# Nanobody design against an anti-sigma factor antagonist

The target is an anti-sigma factor antagonist, a type of bacterial protein that helps regulate transcription. The site is a mostly helical surface with hydrophobic side chains flanked by lysines.

Target sequence: MDLDLSARDLEGVSVVAVNGEIDVYTAPRLRDRITDLVGSGTYRIVIDLEGVEFLDSTGLGVLVGGLKKVRAHNGSLQLVCTQERLLKIFRITGLAKVFAIHEDVASAVAAA

Starting nanobody: EVQLVESGGGLVQAGGSLRLSCVASGIIISLTVMAWYRQPPGNERDWVATIIGDDIFYADSVKGRFTVSRDNAKNTLYLQMNSLEPEDTATYYCWDFKKDIWGQGTLVTVSS

In silico complex, binder last:
């Protein structure tokens, strides 16, 4: 149950790469990172999910919460994901119609 | 054992209203992602709405007419359907993300 988060700035967009499992034990770390970014004035965020091995309902809630936070500041939260297993989760929850999901970081940054 | 039991379907005139219930056992619905789907006769299941925590997302075709609510004490999810149209005719299902469990469905028929 490890989660590794790394962030970098790309053209004024903060890219948060997530590696490991997002579950009830690790999701607070992602939530806190997003909260800290928004609190410091960063409203254009990309969450790179390509390294994510597991995503549960708590993790989905954190992503939705992050989206709401940036939208309150007229910002955006873009996702990067090509893993079919995760994409199916976004589809069957209807969240694929809520989030913009991109195949690579460059595309997500361009849309942010 | 996890079970979802839908009820409240029936025959209603166009312009009418119905409230559907989904009673859950074996899971706590406030701790998961829940959704409503519908399957029109002879068609695939279509996403209707999703609830994640206190956030609710609707398909465009039902937005403004349908409302999701939850009673945590009764472990019950509701779908209030107003201004019903004949194209709303379908079997309605509730779905739980955590266990990937569907109910047996409740038939709604909207007559003109």
């Amino acid at each position: 149950m490890d989660l590794d988060l790394s962030a970098r700035d790309l053209e004024g967009v903060s890219v948060v790469a997530v590696n490991g499992e997002i579950d009830v034990y690790t999701a607070p770390r992602l939530r806190d990172r997003i909260t800290d970014l928004v609190g410091s004035g960063t409203y254009r965020i990309v969450i790179d999910l390509e390294g994510v091995e597991f995503l549960d309902s708590t993790g989905l809630g954190v992503l939705v919460g992050g989206l709401k936070k940036v939208r309150a500041h007229n910002g955006s939260l873009q996702l990067v994901c090509t893993q079919e297993r995760l994409l199916k989760i976004f589809r069957i929850t209807g969240l694929a119609k809520v989030f913009a999901i991109h195949e690579d970081v460059a595309s997500a940054v361009a849309a942010a | 054992e996890v079970q979802l039991v839908e009820s409240g379907g029936g025959l209603v005139q166009a312009g009418g209203s119905l409230r559907l219930s989904c009673v859950a056992s074996g899971i706590i619905i406030s701790l998961t992602v829940m959704a409503w789907y519908r399957q029109p006769p002879g068609n695939e299941r279509d996403w209707v709405a999703t609830i994640i925590g206190d956030d609710i997302f609707y398909a465009d075709s039902v937005k403004g007419r349908f409302t999701v609510s939850r009673d945590n004490a009764k472990n019950t999810l509701y779908l209030q359907m107003n201004s019903l149209e004949p194209e709303d005719t379908a079997t309605y299902y509730c779905w739980d993300f955590k266990k990937d469990i569907w109910g047996q469905g409740t038939l709604v028929t909207v007559s003109s």

Numbering is sequential along each chain rather than by antibody convention. All structures here are models, and every effect on binding is computed from them, not measured. Each round modifies the incumbent, the best design so far.

## CDR2 and its neighbours

Round 1 tries p.Thr50Tyr + p.Ile52Met. Binder Thr50 hydrogen-bonds to the backbone of target Thr93, and binder Ile52 rests against target Leu95. The variant comes out far behind in the prediction, with no reliable pose. Tyrosine may be too large for a threonine's space.

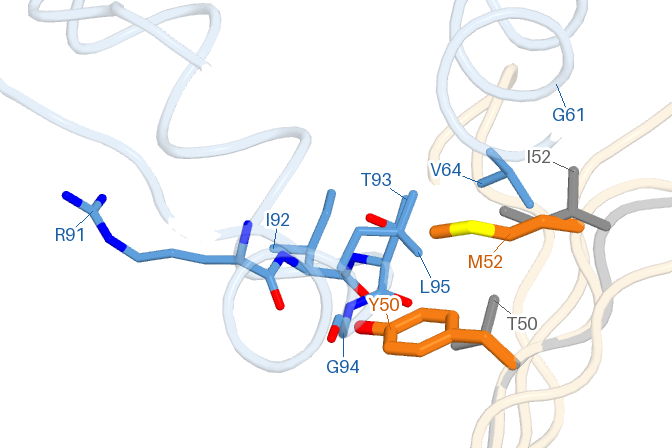
Here p.Thr50Tyr + p.Ile52Met is overlaid on the earlier pose near target Thr93 and Leu95, with old side chains gray, new ones orange and target residues blue. Here and below, any dashes link polar atoms that lie close in one sampled model; the text counts only contacts that most of the models share.

Round 2, p.Thr32Pro + p.Ile52Trp, changes a CDR1 threonine without steady contacts and the same isoleucine. It scores far below the incumbent, and its placement is uncertain. The indole could crowd the site, or proline could distort the loop.

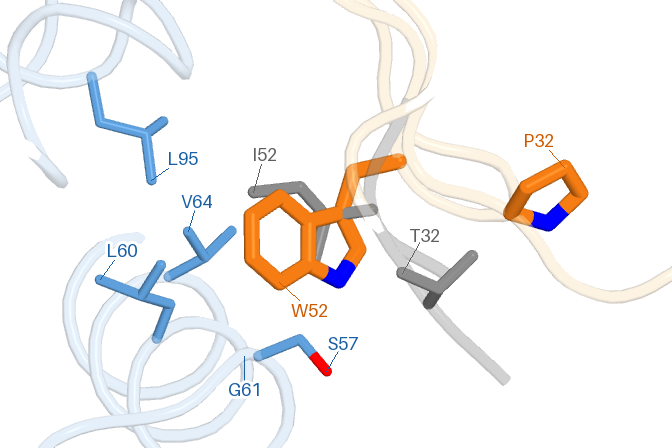
Shown is p.Thr32Pro + p.Ile52Trp near target Ser57, Leu60 and Leu95.

Round 3 combines p.Leu31His + p.Ile52Trp + p.Trp95Phe + p.Phe97Met. Besides Ile52, this alters Leu31, which grazes target Ser57; Trp95, against target Ile92 and Thr93; and Phe97, against target Asp56, Ser57, Leu60, Ile89 and Thr93. The result is a much poorer predicted binder with no settled pose. Tryptophan at 52 recurs, but losing two CDR3 aromatics could also be responsible.

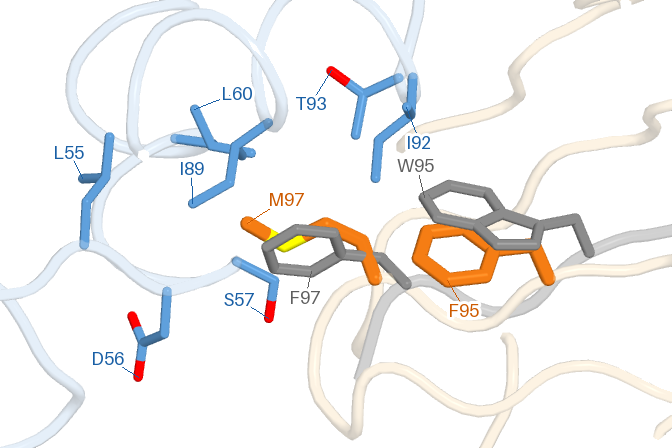
The p.Trp95Phe + p.Phe97Met replacements appear with target Leu60, Ile89, Ile92 and Thr93.

In round 4, p.Thr50Ser + p.Asp55Glu alters the hydrogen-bonding threonine and an aspartate that touches target Val64 and forms a salt bridge with target Lys68. The prediction is about level. Both new residues keep these contacts, probably because the hydroxyl and negative charge survive.

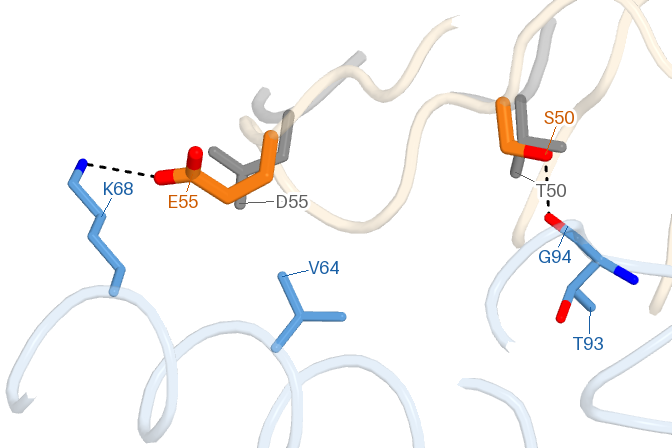
This view shows p.Thr50Ser + p.Asp55Glu with target Thr93 and Lys68.

Round 5 gives the same hydrogen-bond and salt-bridge positions amides, p.Thr50Asn + p.Asp55Asn. It falls far behind in the prediction and has no dependable pose. Asparagine lacks both the hydroxyl and the charge, and either loss might matter.

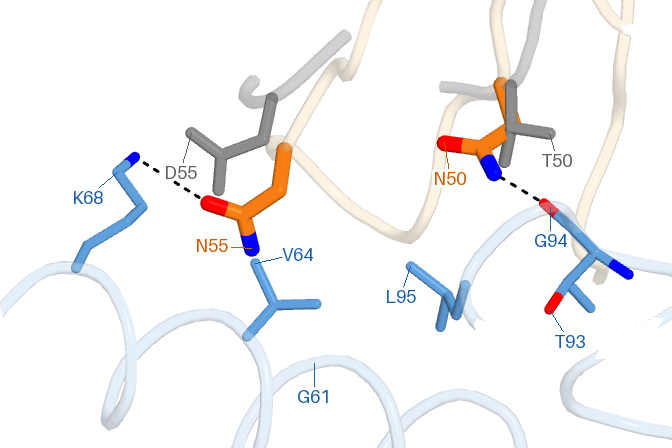
Target Thr93 and Lys68 are drawn beside p.Thr50Asn + p.Asp55Asn.

## The patch around target Val64

Round 6 is p.Leu31Ile + p.Phe57Ser. Binder Leu31 is peripheral, while Phe57 covers target Val64 and Val98. The pair scores below the incumbent. Ile31 makes no steady contact, and the serine only brushes target Val64, Leu95 and Val98. Binder Ile52 shifts from target Leu95 to Leu60, and framework Trp47 gains contact with target Val98 and a hydrogen bond to the Thr93 backbone, apparently too little to make up for the ring.

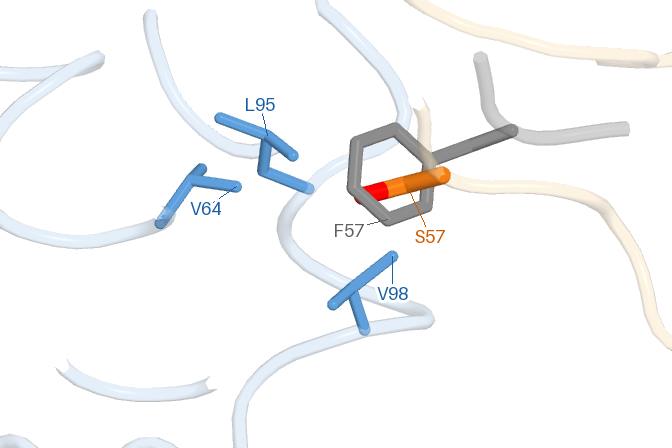
The p.Phe57Ser replacement faces target Val64, Leu95 and Val98.

Round 7, p.Asp55Gln + p.Phe57Gln, replaces both the partner of target Lys68 and that ring. This is a poorer predicted binder, without a trustworthy pose. Neutral, polar glutamine probably substitutes badly for either a charge or a hydrophobic cover.

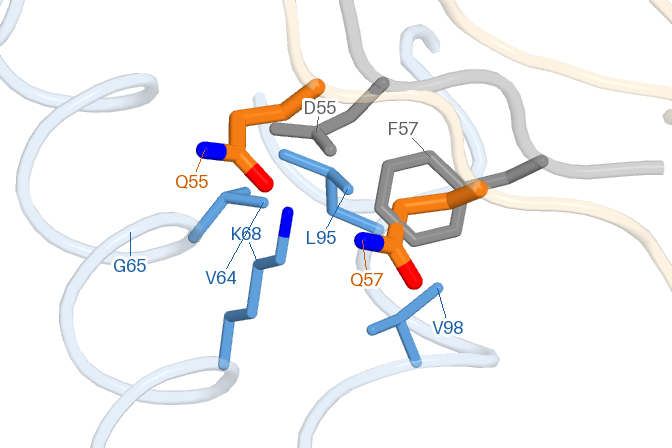
Shown is p.Asp55Gln + p.Phe57Gln near target Val64, Lys68 and Val98.

Round 8 brings p.Ile52Leu + p.Asp100Ser. Ile52 lies against target Leu95, and Asp100 has no steady partner. The design comes out ahead in the prediction and becomes the incumbent. Leu52 meets target Leu60 and Gly61, while Ser100 stays off the interface. Branching one carbon farther out may help leucine reach the helix surface that glycine leaves open, although the two replacements are not separated.

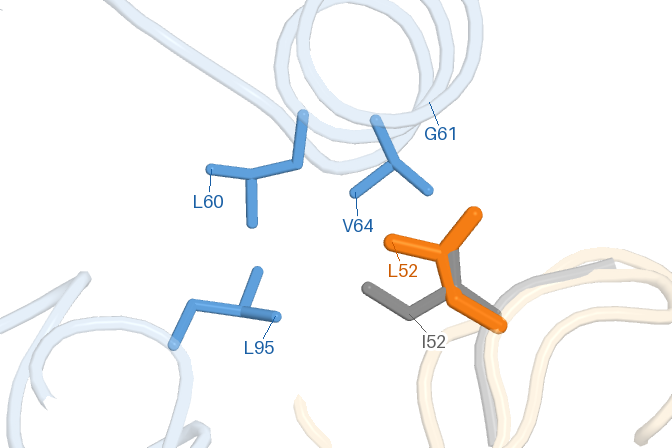
The p.Ile52Leu replacement sits among target Leu60, Gly61 and Leu95.

Round 9 tests p.Phe57Tyr + p.Trp95Ser. Phe57 now covers target Val64, Leu95 and Val98, and Trp95 lies on target Ile92 and Thr93. The variant scores far below the incumbent and cannot be placed reliably. Removing the indole is a plausible cause, so tyrosine's own effect remains unclear.

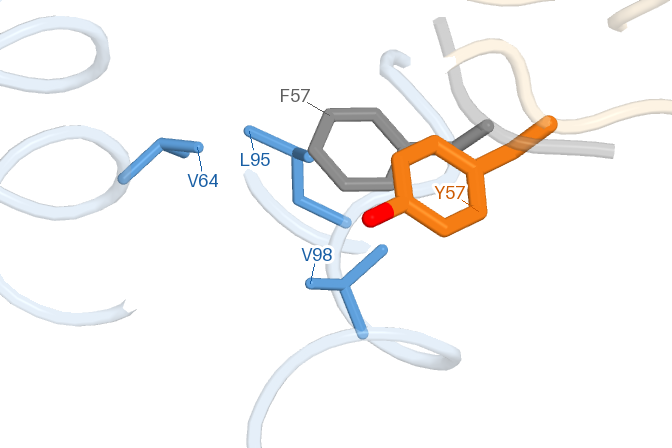
Target Val64, Leu95 and Val98 are drawn with p.Phe57Tyr.

Round 10 makes p.Leu31Asn + p.Leu52Trp + p.Phe57Leu + p.Phe97Glu. Leu31 has no steady contact, Leu52 meets target Leu60 and Gly61, Phe57 covers the valine patch, and Phe97 touches target Ser57, Leu60, Ile89 and Thr93. Predicted binding is much poorer, with no clear pose. Bulk at 52, a lost ring at 57 and charge against nonpolar surface could each contribute.

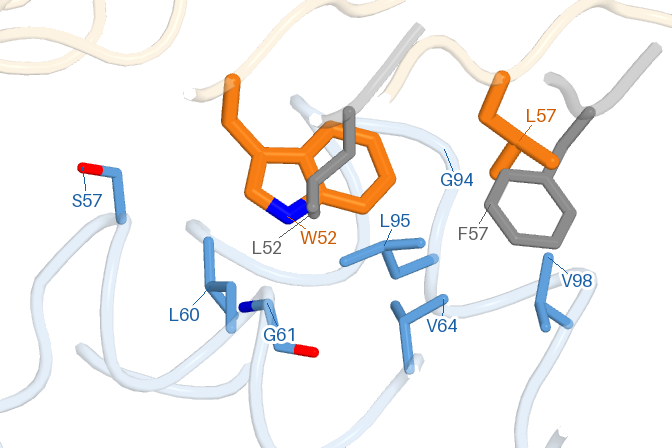
This close-up shows p.Leu52Trp + p.Phe57Leu near target Leu60, Gly61 and Val64.

## Around target Ser57 and Thr93

Round 11 is p.Val33Met + p.Phe97Leu. Val33 only skims target Ser57 and Thr93, while Phe97 also reaches target Leu60 and Ile89. It lands behind in the prediction. Met33 extends to target Leu60, Thr93 and Leu95, and Leu97 retains only target Ser57 and Thr93. The methionine's added reach does not translate into an overall gain.

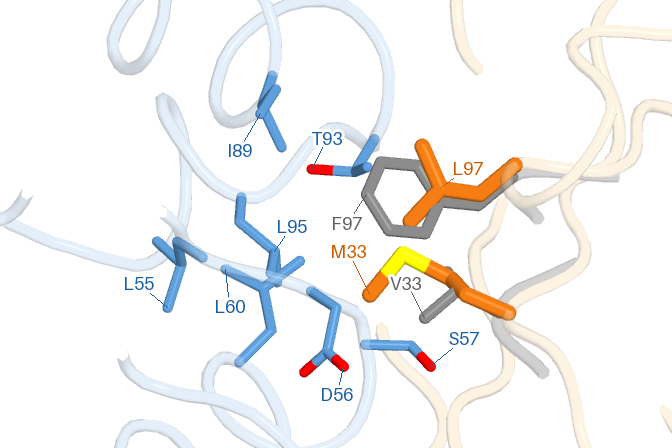
Shown is p.Val33Met + p.Phe97Leu beside target Ser57, Leu60 and Thr93.

Round 12, p.Ile56Leu + p.Phe97Leu, pairs the same phenylalanine replacement with one at a CDR2 position lacking steady contacts. This better predicted binder takes over as incumbent. Leu56 stays off the target, and Leu97 again touches target Ser57 and Thr93. The contacts do not explain the gain, but the ring at 97 appears dispensable, which casts suspicion on Met33 in round 11.

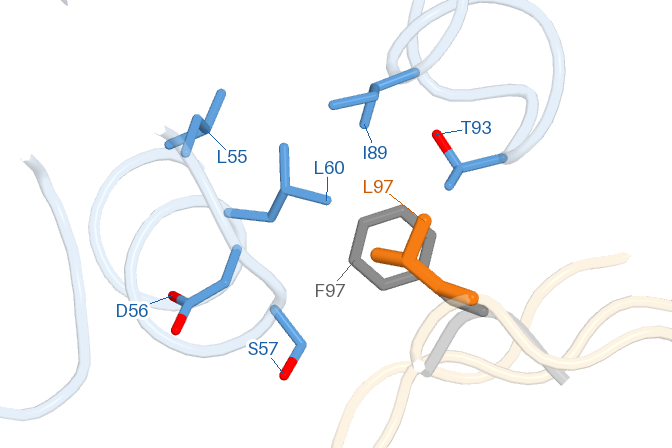
The p.Phe97Leu replacement appears with target Ser57, Ile89 and Thr93.

## Across the binder's loops

Round 13 tries p.Ala35Glu + p.Phe57Val. Ala35 lightly touches target Ile92, and Phe57 spans target Val64, Leu95 and Val98. The design scores far below the incumbent, with no credible pose. Glutamate may bury a charge beside the isoleucine, and valine may be too short for the patch.

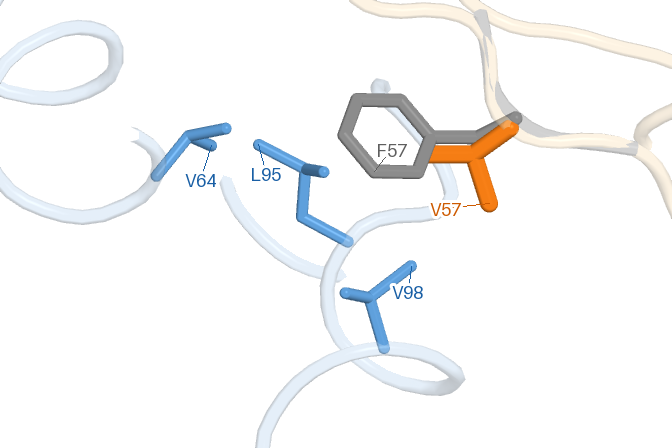
Here p.Phe57Val is overlaid on the earlier pose by target Val64, Leu95 and Val98.

In round 14, p.Asp55Thr + p.Phe57Met replaces the salt-bridging aspartate and that same ring. The prediction puts it far behind, and its pose is unresolved. Methionine's hydrophobicity evidently is not enough, at least with the charge also gone.

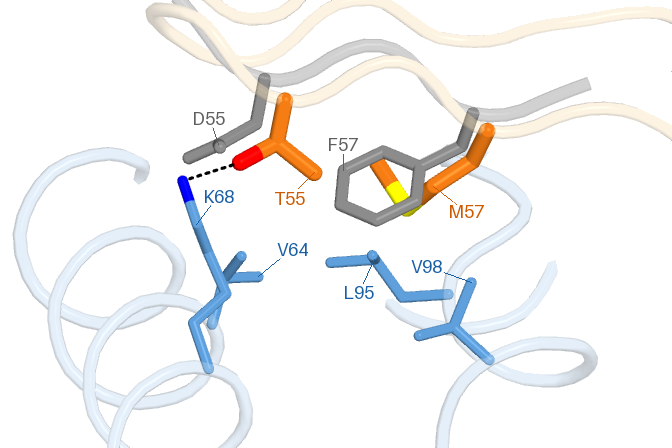
Target Val64, Lys68 and Val98 are drawn with p.Asp55Thr + p.Phe57Met.

Round 15 is p.Leu52Ile + p.Leu97Ile. Leu52 contacts target Leu60 and Gly61, and Leu97 contacts target Ser57 and Thr93. The result is a poorer predicted binder. Ile52 returns to target Leu95, while Ile97 only grazes target Ser57, Leu60, Ile89 and Thr93. Together with round 8, this suggests that side-chain shape matters even at equal size.

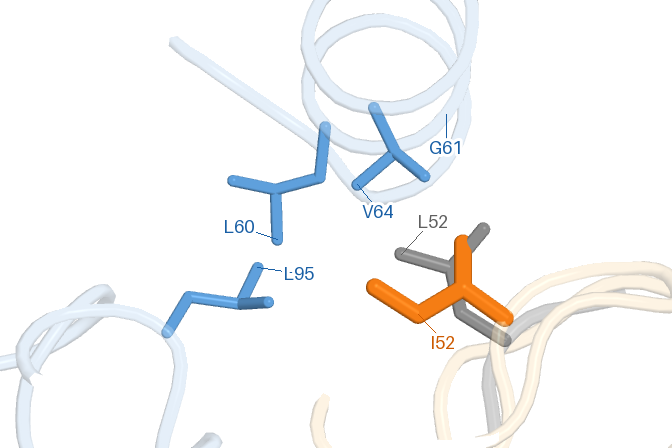
The p.Leu52Ile replacement is shown with target Leu60, Gly61 and Leu95.

Round 16 applies p.Thr32Val + p.Leu52His + p.Asp55Asn + p.Trp95Leu. Thr32 brushes target Ser57, and the others engage target Leu60 and Gly61, Lys68, and Ile92 and Thr93, respectively. It scores far below the incumbent, with no convincing placement. Several anchors change at once, so none can be singled out.

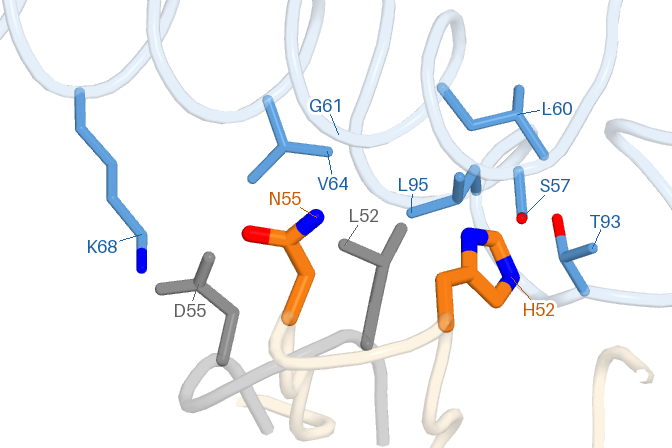
Shown is p.Leu52His + p.Asp55Asn near target Leu60, Gly61 and Lys68.

Round 17 tries p.Ile29Val + p.Val33Leu + p.Thr50Ser + p.Lys99Phe. Val33 now rests on target Ser57 and Thr93, Thr50 touches target Thr93 and bonds to its backbone, and Ile29 and Lys99 have no steady contacts. The variant comes out ahead in the prediction and is kept. Leu33 holds target Thr93 and hydrogen-bonds through its backbone to target Ser57, which also gains a hydrogen bond from binder Thr32 and contact with Leu52. Ser50 keeps its bond, while Val29 and Phe99 remain off the interface. Better seating of CDR1 may explain the gain, though no replacement is isolated.

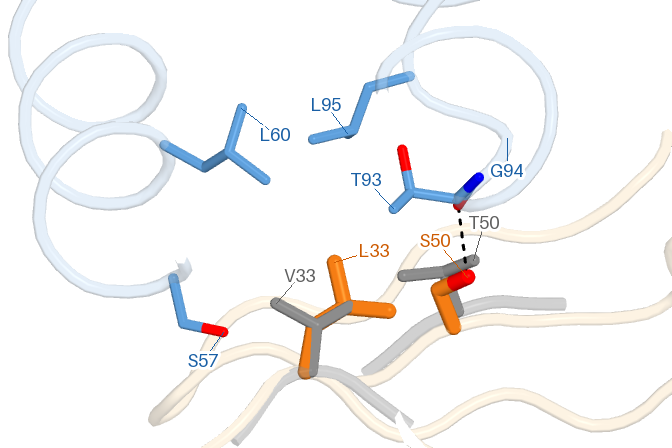
This view shows p.Val33Leu + p.Thr50Ser with target Ser57 and Thr93.

## The assembled interface

The round 17 design is the best overall, a far better predicted binder than the start, with a confidently modelled interface. It carries p.Ile29Val + p.Val33Leu + p.Thr50Ser + p.Ile52Leu + p.Ile56Leu + p.Phe97Leu + p.Lys99Phe + p.Asp100Ser.

Final nanobody: EVQLVESGGGLVQAGGSLRLSCVASGIIVSLTLMAWYRQPPGNERDWVASILGDDLFYADSVKGRFTVSRDNAKNTLYLQMNSLEPEDTATYYCWDLKFSIWGQGTLVTVSS

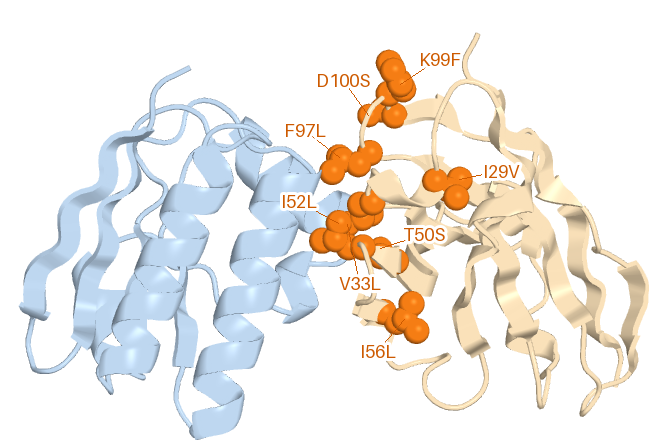
The final complex shows the target in pale blue, the binder in pale orange and side chains that differ from the start as orange spheres.

The predictions favor a binder that grips the target's Ile92 to Gly94 stretch, using a small hydroxyl side chain at 50, Trp95, and framework Tyr37 and Trp47, which both hydrogen-bond to the target backbone. They favor leucine at binder 52 against target Leu60 and Gly61, and leucines at 33 and 97 against target Thr93, with CDR1 hydrogen-bonding to target Ser57. In CDR2, they also favor an acid at 55 for target Lys68 and phenylalanine at 57 over target Val64, Leu95 and Val98.

Since every replacement comes with others, the warnings are inferences. The predictions argue against large rings at binder 50 or 52, neutralizing 55, giving up Phe57 or Trp95, and placing glutamate at 35 or 97 against nonpolar surface.